# Mutating a nanobody against a DUF86 domain protein

The target was a DUF86 domain-containing protein from Planctomycetota: MRRDPDRDDGAYLWDMLRHAEELVRIAGSRTIEDLKSDRIFRLAVERLIEIIGEASRSVGDETRRRHANIQWRAIEAQRHVLAHEYGDIDVHKIWRVVTTHVPELIEQLRPIVPDPPPDPLPEE

The starting nanobody, numbered sequentially along its chain, was: EVQLQASGGGLVQAGGSLRLSCAASGSGSIIFSMAWYRQSPGKERELVAKSRFGRIEYADSVKGRFTISNDAAKNTVDLQMNSLKPEDTAVYYCNARYYRATPDRLERLEVWGQGTQVTVSS

Predicted structure:
Amino acid sequence: MRRDPDRDDGAYLWDMLRHAEELVRIAGSRTIEDLKSDRIFRLAVERLIEIIGEASRSVGDETRRRHANIQWRAIEAQRHVLAHEYGDIDVHKIWRVVTTHVPELIEQLRPIVPDPPPDPLPEE
Amino acid sequence: EVQLQASGGGLVQAGGSLRLSCAASGSGSIIFSMAWYRQSPGKERELVAKSRFGRIEYADSVKGRFTISNDAAKNTVDLQMNSLKPEDTAVYYCNARYYRATPDRLERLEVWGQGTQVTVSS
Repeated sequence: MRRDPDRDDGAYLWDMLRHAEELVRIAGSRTIEDLKSDRIFRLAVERLIEIIGEASRSVGDETRRRHANIQWRAIEAQRHVLAHEYGDIDVHKIWRVVTTHVPELIEQLRPIVPDPPPDPLPEE
Repeated sequence: EVQLQASGGGLVQAGGSLRLSCAASGSGSIIFSMAWYRQSPGKERELVAKSRFGRIEYADSVKGRFTISNDAAKNTVDLQMNSLKPEDTAVYYCNARYYRATPDRLERLEVWGQGTQVTVSS
């Protein structure tokens, strides 16, 4: 059966955006110390990173080339921080994902996902 | 809600240095951009330096003379201004863009600090 790349990839992009927004929302007033001390928060963060990465892997090559400003390889690699480099150092890497890389991804995804963004900011 | 507290500014002779500082306060927010803008009399406000997603950008007129530093843990952005020229005379403004969590969504917001005067005498 032929794949419909525009329909299928749109759903994956939408999944990426929704879970990225949820990750930033739950981290709102939290700190890096919460990643160390709150196991439920840490597990939620880790799972959301995995979901975003899995959806990213499902996005087709043509869509990736069309939106090359998105760091597709880095997004996929972020889940490996969860699996392979755990100790005190990986908390800082996870926190950078949450506070820098995921917000950047949100700004990159908003203009290309079907739903309009909430209240716009001026273009930069 | 994020609030910005800017400090620094003042009178300095050409060739001198000055450091501006901006601190952001507020809970429930993730700041993703902090920047300095300036406005000279009769001109529009222009970008001086910006730190957005950890990437730094400078206006051409200040490259090599000004350095922005961002401390994400403290939510501060400083502007070190060296080799100042009379043309750098302006009101300097700190700016932040941030996300605020609500139960239903993530809001994108922008806030400006109070201006601080920088005057460079010849």

All structures and binding outcomes here were computed rather than measured.

## CDR3 and CDR2 on the target's helices and tail

The first candidate combined F32S, Y99F and L106E, which badly hurt predicted binding. In the starting binder, Phe32 lay against target Glu107, Tyr99 hydrogen-bonded to that glutamate, and Leu106 rested on target Glu21, Val24 and Arg25. The mutant could not be placed reliably and was dropped. A glutamate beside target Glu21 may have been repelled, though any of the mutations could have contributed.

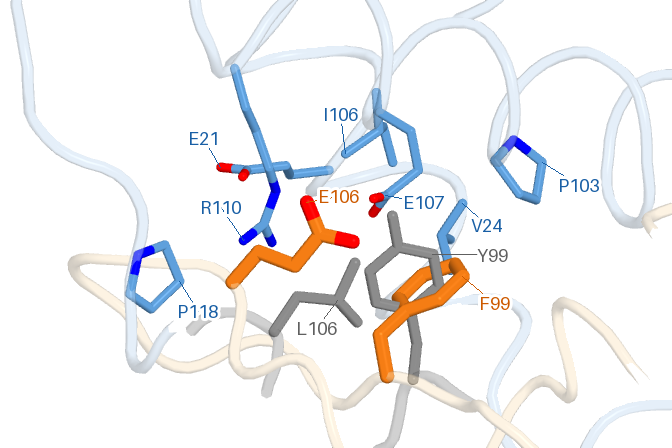
Y99F and L106E overlaid on the earlier pose, with old side chains gray, new ones orange, and target residues including Glu21, Val24 and Glu107 blue. In every panel, a dashed line is a polar contact in that particular model; the discussion ignores those that don't recur across predictions.

Applied to the starting binder, R52A was predicted to be beneficial, and it gave the new working design. Arg52 in CDR2 had formed a salt bridge with the target's last residue, Glu124, whereas Ala52 made no lasting contact. Elsewhere, binder Thr102 gained a backbone hydrogen bond to target Arg25. A salt bridge to a probably mobile chain end may have been worth little.

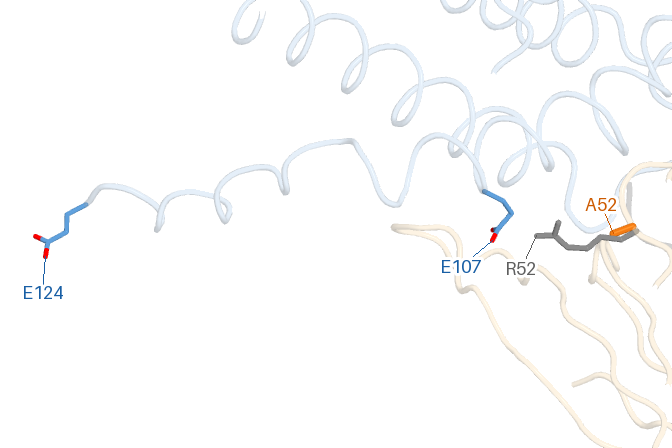
R52A, shown with target Glu107 and Glu124.

A candidate with S29D, L106R and R108H was expected to fall far behind the working design, and it had no dependable pose. It replaced both binder Leu106, which touched target Val24 and Arg25, and binder Arg108, which formed a salt bridge with target Glu107. An arginine beside target Arg25 could be repelled, and a mostly neutral histidine would be a poor salt-bridge partner.

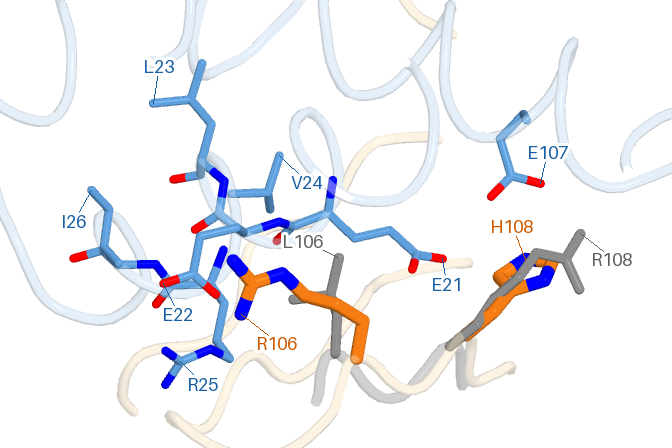
L106R and R108H superimposed on the earlier pose, near target Glu21, Val24, Arg25 and Glu107.

## CDR1 and CDR3 around target Val24 and Gly28

The predicted effect of G28N with A101T was favorable, and both were carried forward. Binder Gly28 had only grazed the target, while Asn28 and its neighbor Ser29 made backbone-to-backbone hydrogen bonds with target Gly28. In CDR3, Ala101 had touched target Arg25, and the larger Thr101 also reached Val24 and Gly28.

Binder Ile30 picked up target Thr99, although some contacts disappeared, including that of binder Phe32 with target Glu107. A closer fit at this helix end probably outweighed the losses, but neither mutation was tried alone.

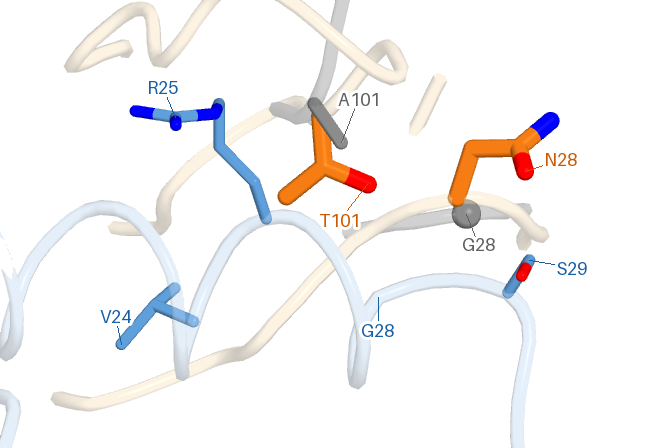
A101T and G28N beside target Val24, Arg25, Gly28 and Ser29.

Next came Y99R, R105E and R108L, which severely hurt modelled binding and left the pose uncertain. Binder Tyr99 had covered target Val24, Pro103 and Ile106, a nonpolar patch that would probably accommodate a charged arginine poorly. Leucine also could not replace the salt bridge from binder Arg108 to target Glu107.

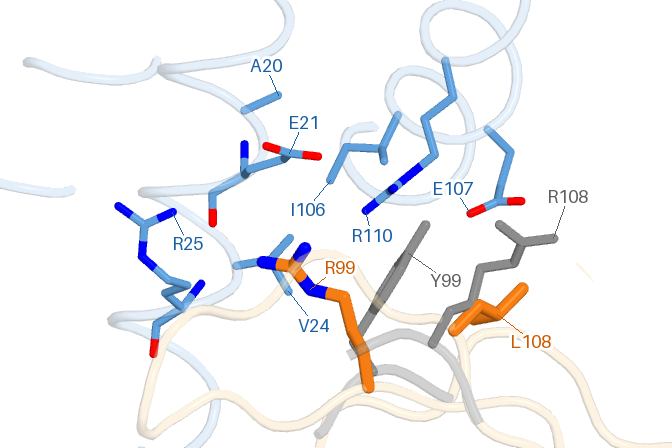
Y99R and R108L laid over the earlier pose, with target Val24, Ile106, Glu107 and Arg110.

On its own, Y99F was predicted to be about neutral, so the working design kept tyrosine. Phenylalanine lost the hydrogen bond to target Glu107 but still touched that residue, along with Val24, Pro103 and Ile106. The ring therefore seemed to matter more than the hydroxyl. This also cast suspicion on the first candidate's other mutations, although the background had since changed.

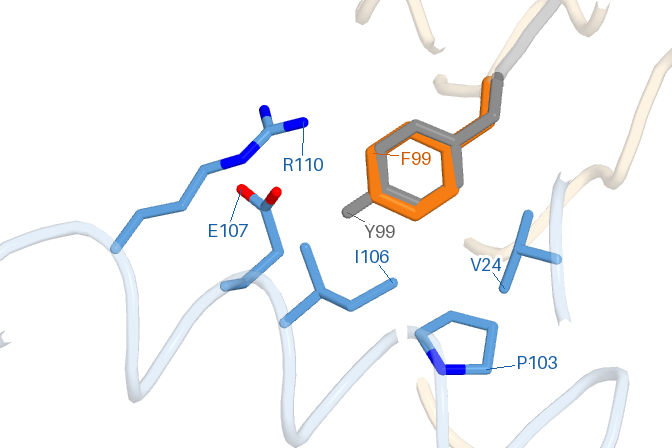
Y99F among target Val24, Pro103, Ile106 and Glu107.

The pairing of N28G with R105Y was expected to trail the working design. Restoring glycine removed that position's backbone hydrogen bond to target Gly28, while binder Tyr105 only brushed target Arg25, as the arginine had. Asparagine may have held CDR1 in a useful shape better than flexible glycine, though a cost from the tyrosine could not be excluded.

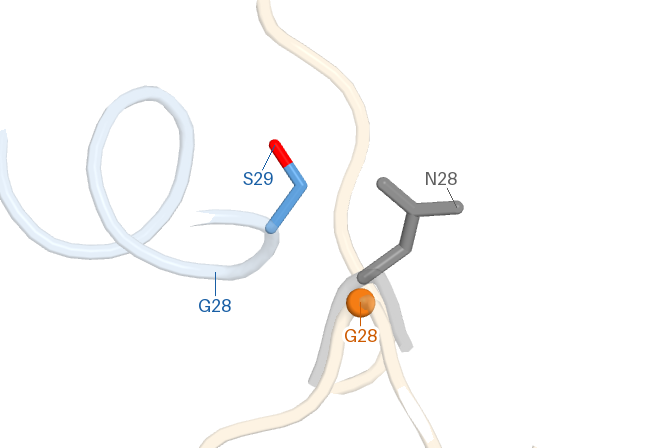
N28G opposite target Gly28 and Ser29.

The computed effect of T101I with R105N was strongly detrimental, and no trustworthy pose emerged. Binder Thr101 had fitted against target Val24, Arg25 and Gly28, whereas binder Arg105 was peripheral. Isoleucine is branched like threonine but larger and without a hydroxyl, so a poor fit at the helix end was one possible cause.

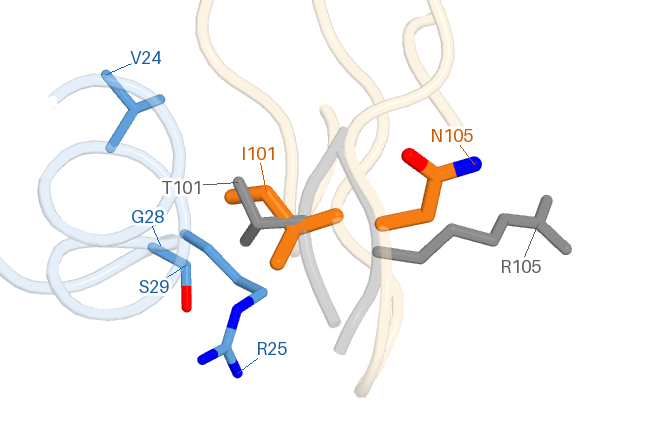
T101I and R105N, with target Val24, Arg25 and Gly28.

Combining R55I, T101A and T102S greatly hurt predicted binding. Ile55 in CDR2 lost the arginine's salt bridge to target Glu104, binder Ala101 retained only target Arg25, and binder Asn28 lost its backbone hydrogen bond. A new backbone hydrogen bond from binder Ser102 to target Arg25 apparently could not offset losses on both sides of the interface.

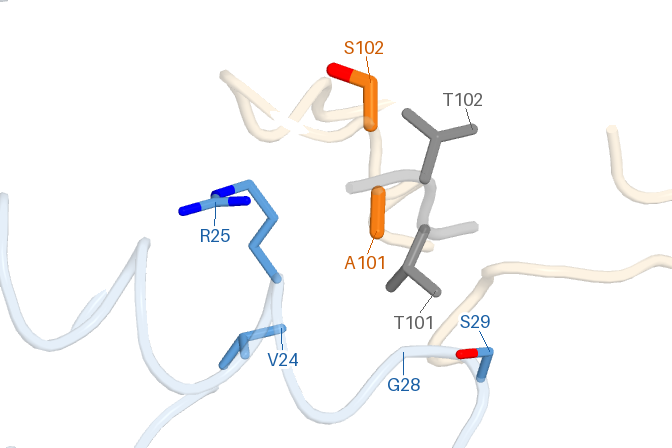
T101A and T102S near target Val24, Arg25 and Gly28.

Together, R97L, R105M and L106M were predicted to be beneficial, and all three entered the working design. Binder Met106 kept the leucine's contacts with target Glu21 and Val24 but exchanged Arg25 for Ile106, and binder Phe32 regained target Glu107. Neither Arg97 nor Leu97 of the binder held a steady contact at this stage, and Met105 remained marginal.

A flexible methionine reaching further into the nonpolar patch was a plausible explanation. However, removing two positive charges could also have helped, and the effects were not separated.

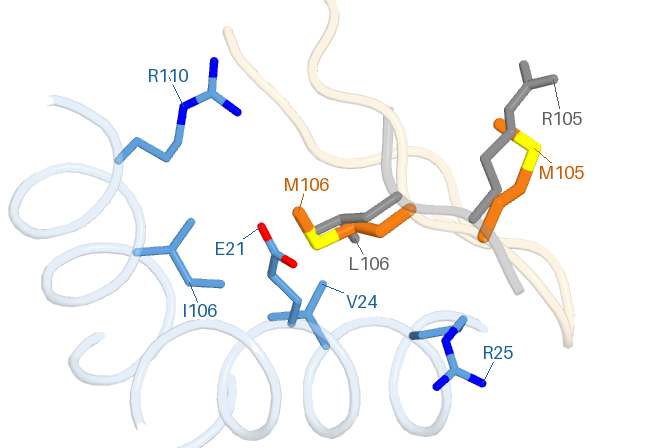
L106M and R105M, with target Glu21, Val24, Arg25 and Ile106.

## CDR2 near target Pro103, and the neighboring loops

A candidate carrying N28S, F53Y and R108Q was expected to finish far behind the new working design. Binder Phe53 had rested on target Pro103, Glu104 and Glu107, where an added hydroxyl might not fit. Glutamine removed the charge that paired with target Glu107, and serine may have altered the CDR1 backbone. With no reliable pose, these remained guesses.

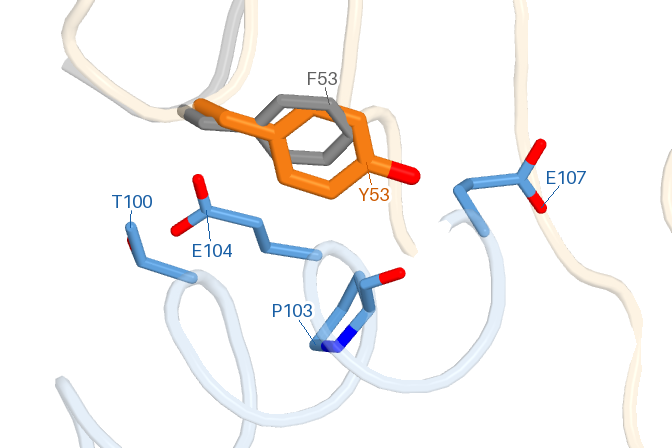
F53Y overlaid on the earlier pose beside target Pro103, Glu104 and Glu107.

The modelled effect of S29F, T101V and M105Y was highly detrimental, and the nanobody adopted a different pose. Binder Ser29 and Thr101 had both engaged target Gly28. Now Val101 sat on target Ile40 and Leu43, Phe29 skimmed target Ile40, and Tyr105 had no stable partner. The added hydrophobic surface may have favored another patch as the original fit was disrupted.

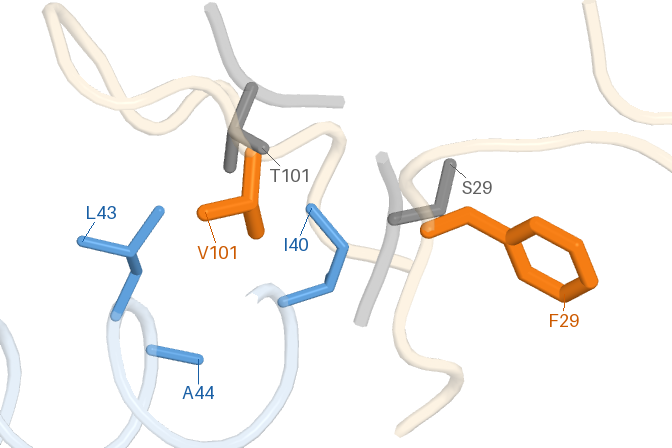
T101V and S29F near target Ile40, Leu43 and Ala44, with the old binder laid onto the new pose.

F53R was evaluated alone and sharply hurt predicted binding, leaving no convincing pose. This isolated binder position 53 as sensitive. Arginine might look attractive beside target Glu104 and Glu107, but the phenylalanine ring had probably been using their nonpolar stems, together with Pro103, as a packing surface.

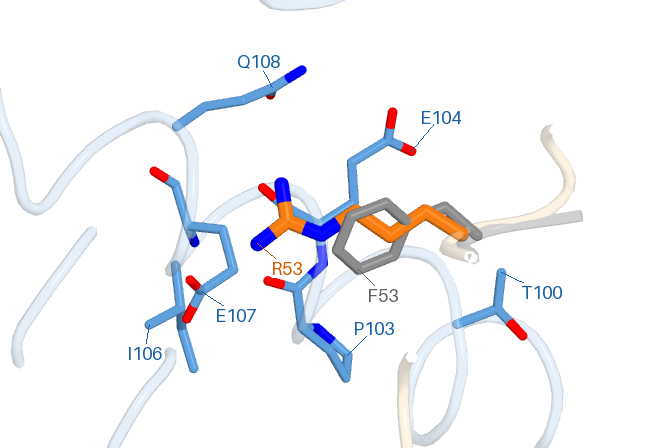
F53R superimposed on the earlier pose, with target Pro103, Glu104 and Glu107.

The set F32Y, F53W and D104N was predicted to be very detrimental, and its placement was unresolved. Both binder phenylalanines had leaned on target Pro103 and Glu107, while binder Asp104 hardly reached target Arg25. Enlarging two rings that shared one small surface may have crowded it, even though both stayed aromatic.

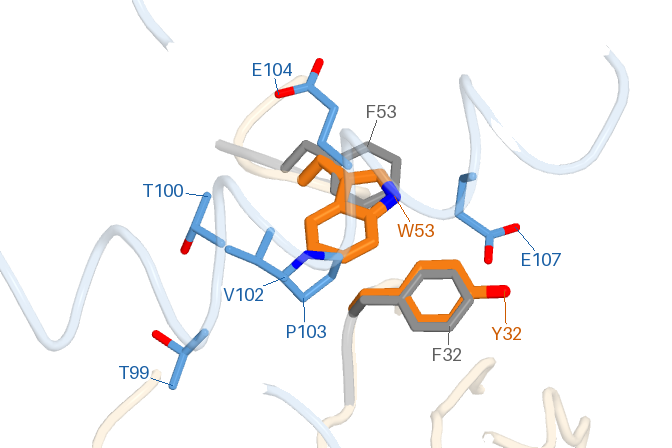
F53W and F32Y laid over the earlier pose, near target Thr100, Pro103, Glu104 and Glu107.

With F53N, G54V and M105F, the binder was expected to land far below the working design. Asn53 kept contact with target Glu104 but lost Pro103 and Glu107. Binder Val54 and Phe105 made only glancing contacts, like the residues they replaced. The reduced packing was consistent with a small polar side chain being unable to stand in for the phenyl ring.

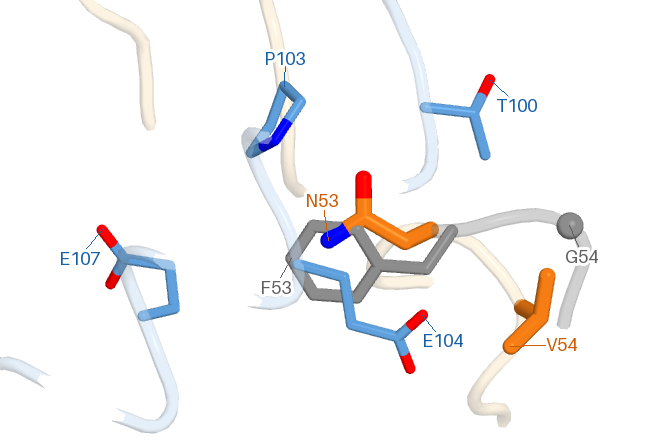
F53N and G54V, with target Thr100, Pro103, Glu104 and Glu107.

## Target Glu107 and the loop backbones

The predicted effect of S29H with R108E was strongly unfavorable, with no settled pose. Binder Arg108 had paired with target Glu107 despite the nearby positive charge of target Arg110. Reversing its charge might have suited Arg110, but would also have turned the salt bridge into a repulsion. Histidine could separately have disturbed binder Ser29's backbone bond to target Gly28.

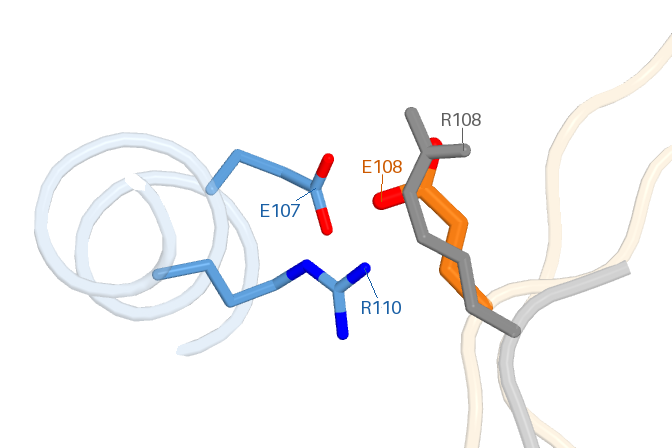
R108E overlaid on the earlier pose beside target Glu107 and Arg110.

Another candidate joined S29G, F53Y and Y99S, which badly hurt computed binding and gave no credible placement. Unlike the tolerated Y99F, serine removed the ring covering target Val24, Pro103 and Ile106. That was a likely cost, though a looser CDR1 and the hydroxyl at binder position 53 could have added to it.

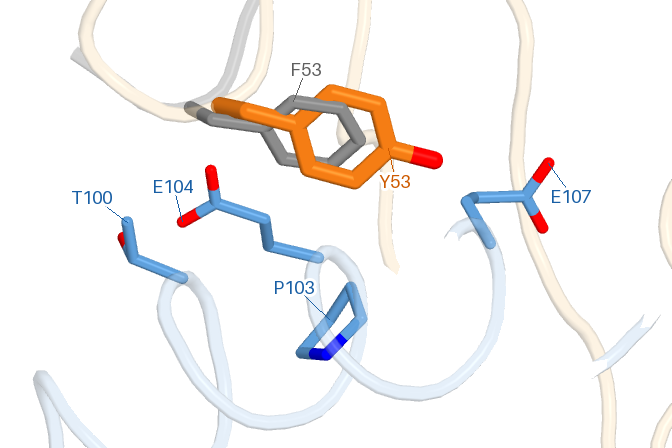
F53Y superimposed on the earlier pose, with target Thr100, Pro103, Glu104 and Glu107.

Applied together, P103Y and R108H were predicted to be highly detrimental, and the pose was again uncertain. The binder's Pro103 had made a backbone hydrogen bond to target Arg25, and replacing this rigid residue may have reshaped CDR3. Histidine was also unlikely to preserve the salt bridge to target Glu107.

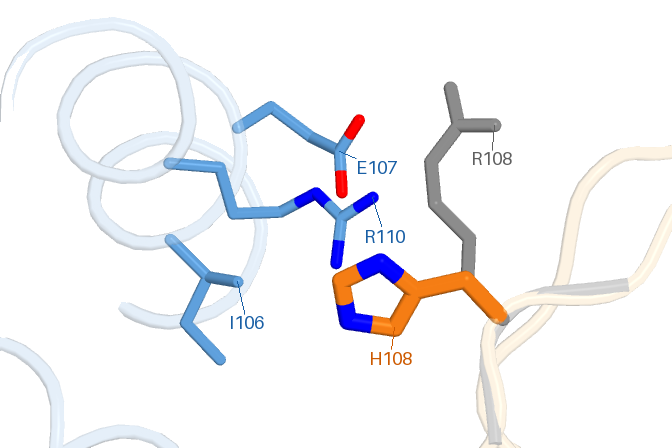
R108H laid over the earlier pose, near target Ile106, Glu107 and Arg110.

## The whole interface

The best design carried G28N, R52A, R97L, A101T, R105M and L106M, and was predicted to bind far better than the starting nanobody.

Its sequence was: EVQLQASGGGLVQAGGSLRLSCAASGSNSIIFSMAWYRQSPGKERELVAKSAFGRIEYADSVKGRFTISNDAAKNTVDLQMNSLKPEDTAVYYCNALYYRTTPDMMERLEVWGQGTQVTVSS

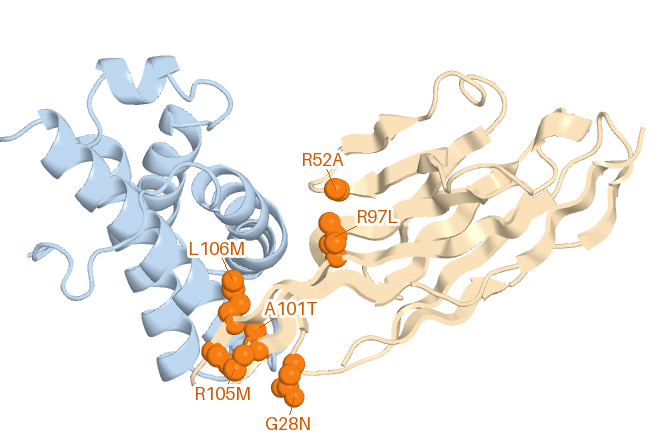
The final complex, with the target pale blue, the binder pale orange, and side chains that differ from the start as orange spheres.

The predictions favored nonpolar coverage of target Val24, Pro103 and Ile106. At binder position 99, either tyrosine or phenylalanine served. Position 53 did best as phenylalanine, although only arginine was tried there alone. Binder Ile30, Phe32 and an uncharged, hydrophobic residue at 106, methionine in the best design, completed the packing.

Around that core, the favored designs placed a compact Thr101 against the helix end, with backbone hydrogen bonds from binder Asn28 and Ser29 to target Gly28. The best also linked binder Pro103 to target Arg25. Binder Arg55 and Arg108 paired with target Glu104 and Glu107, respectively, while the salt bridge to the target's terminal Glu124 was dispensable.

The predictions argued against charges at binder positions 53, 99 and 106, larger rings at 32 and 53, and replacing Thr101 or Arg108. Most of those warnings came from combined mutations, so they were less certain than the single-mutation result against arginine at position 53.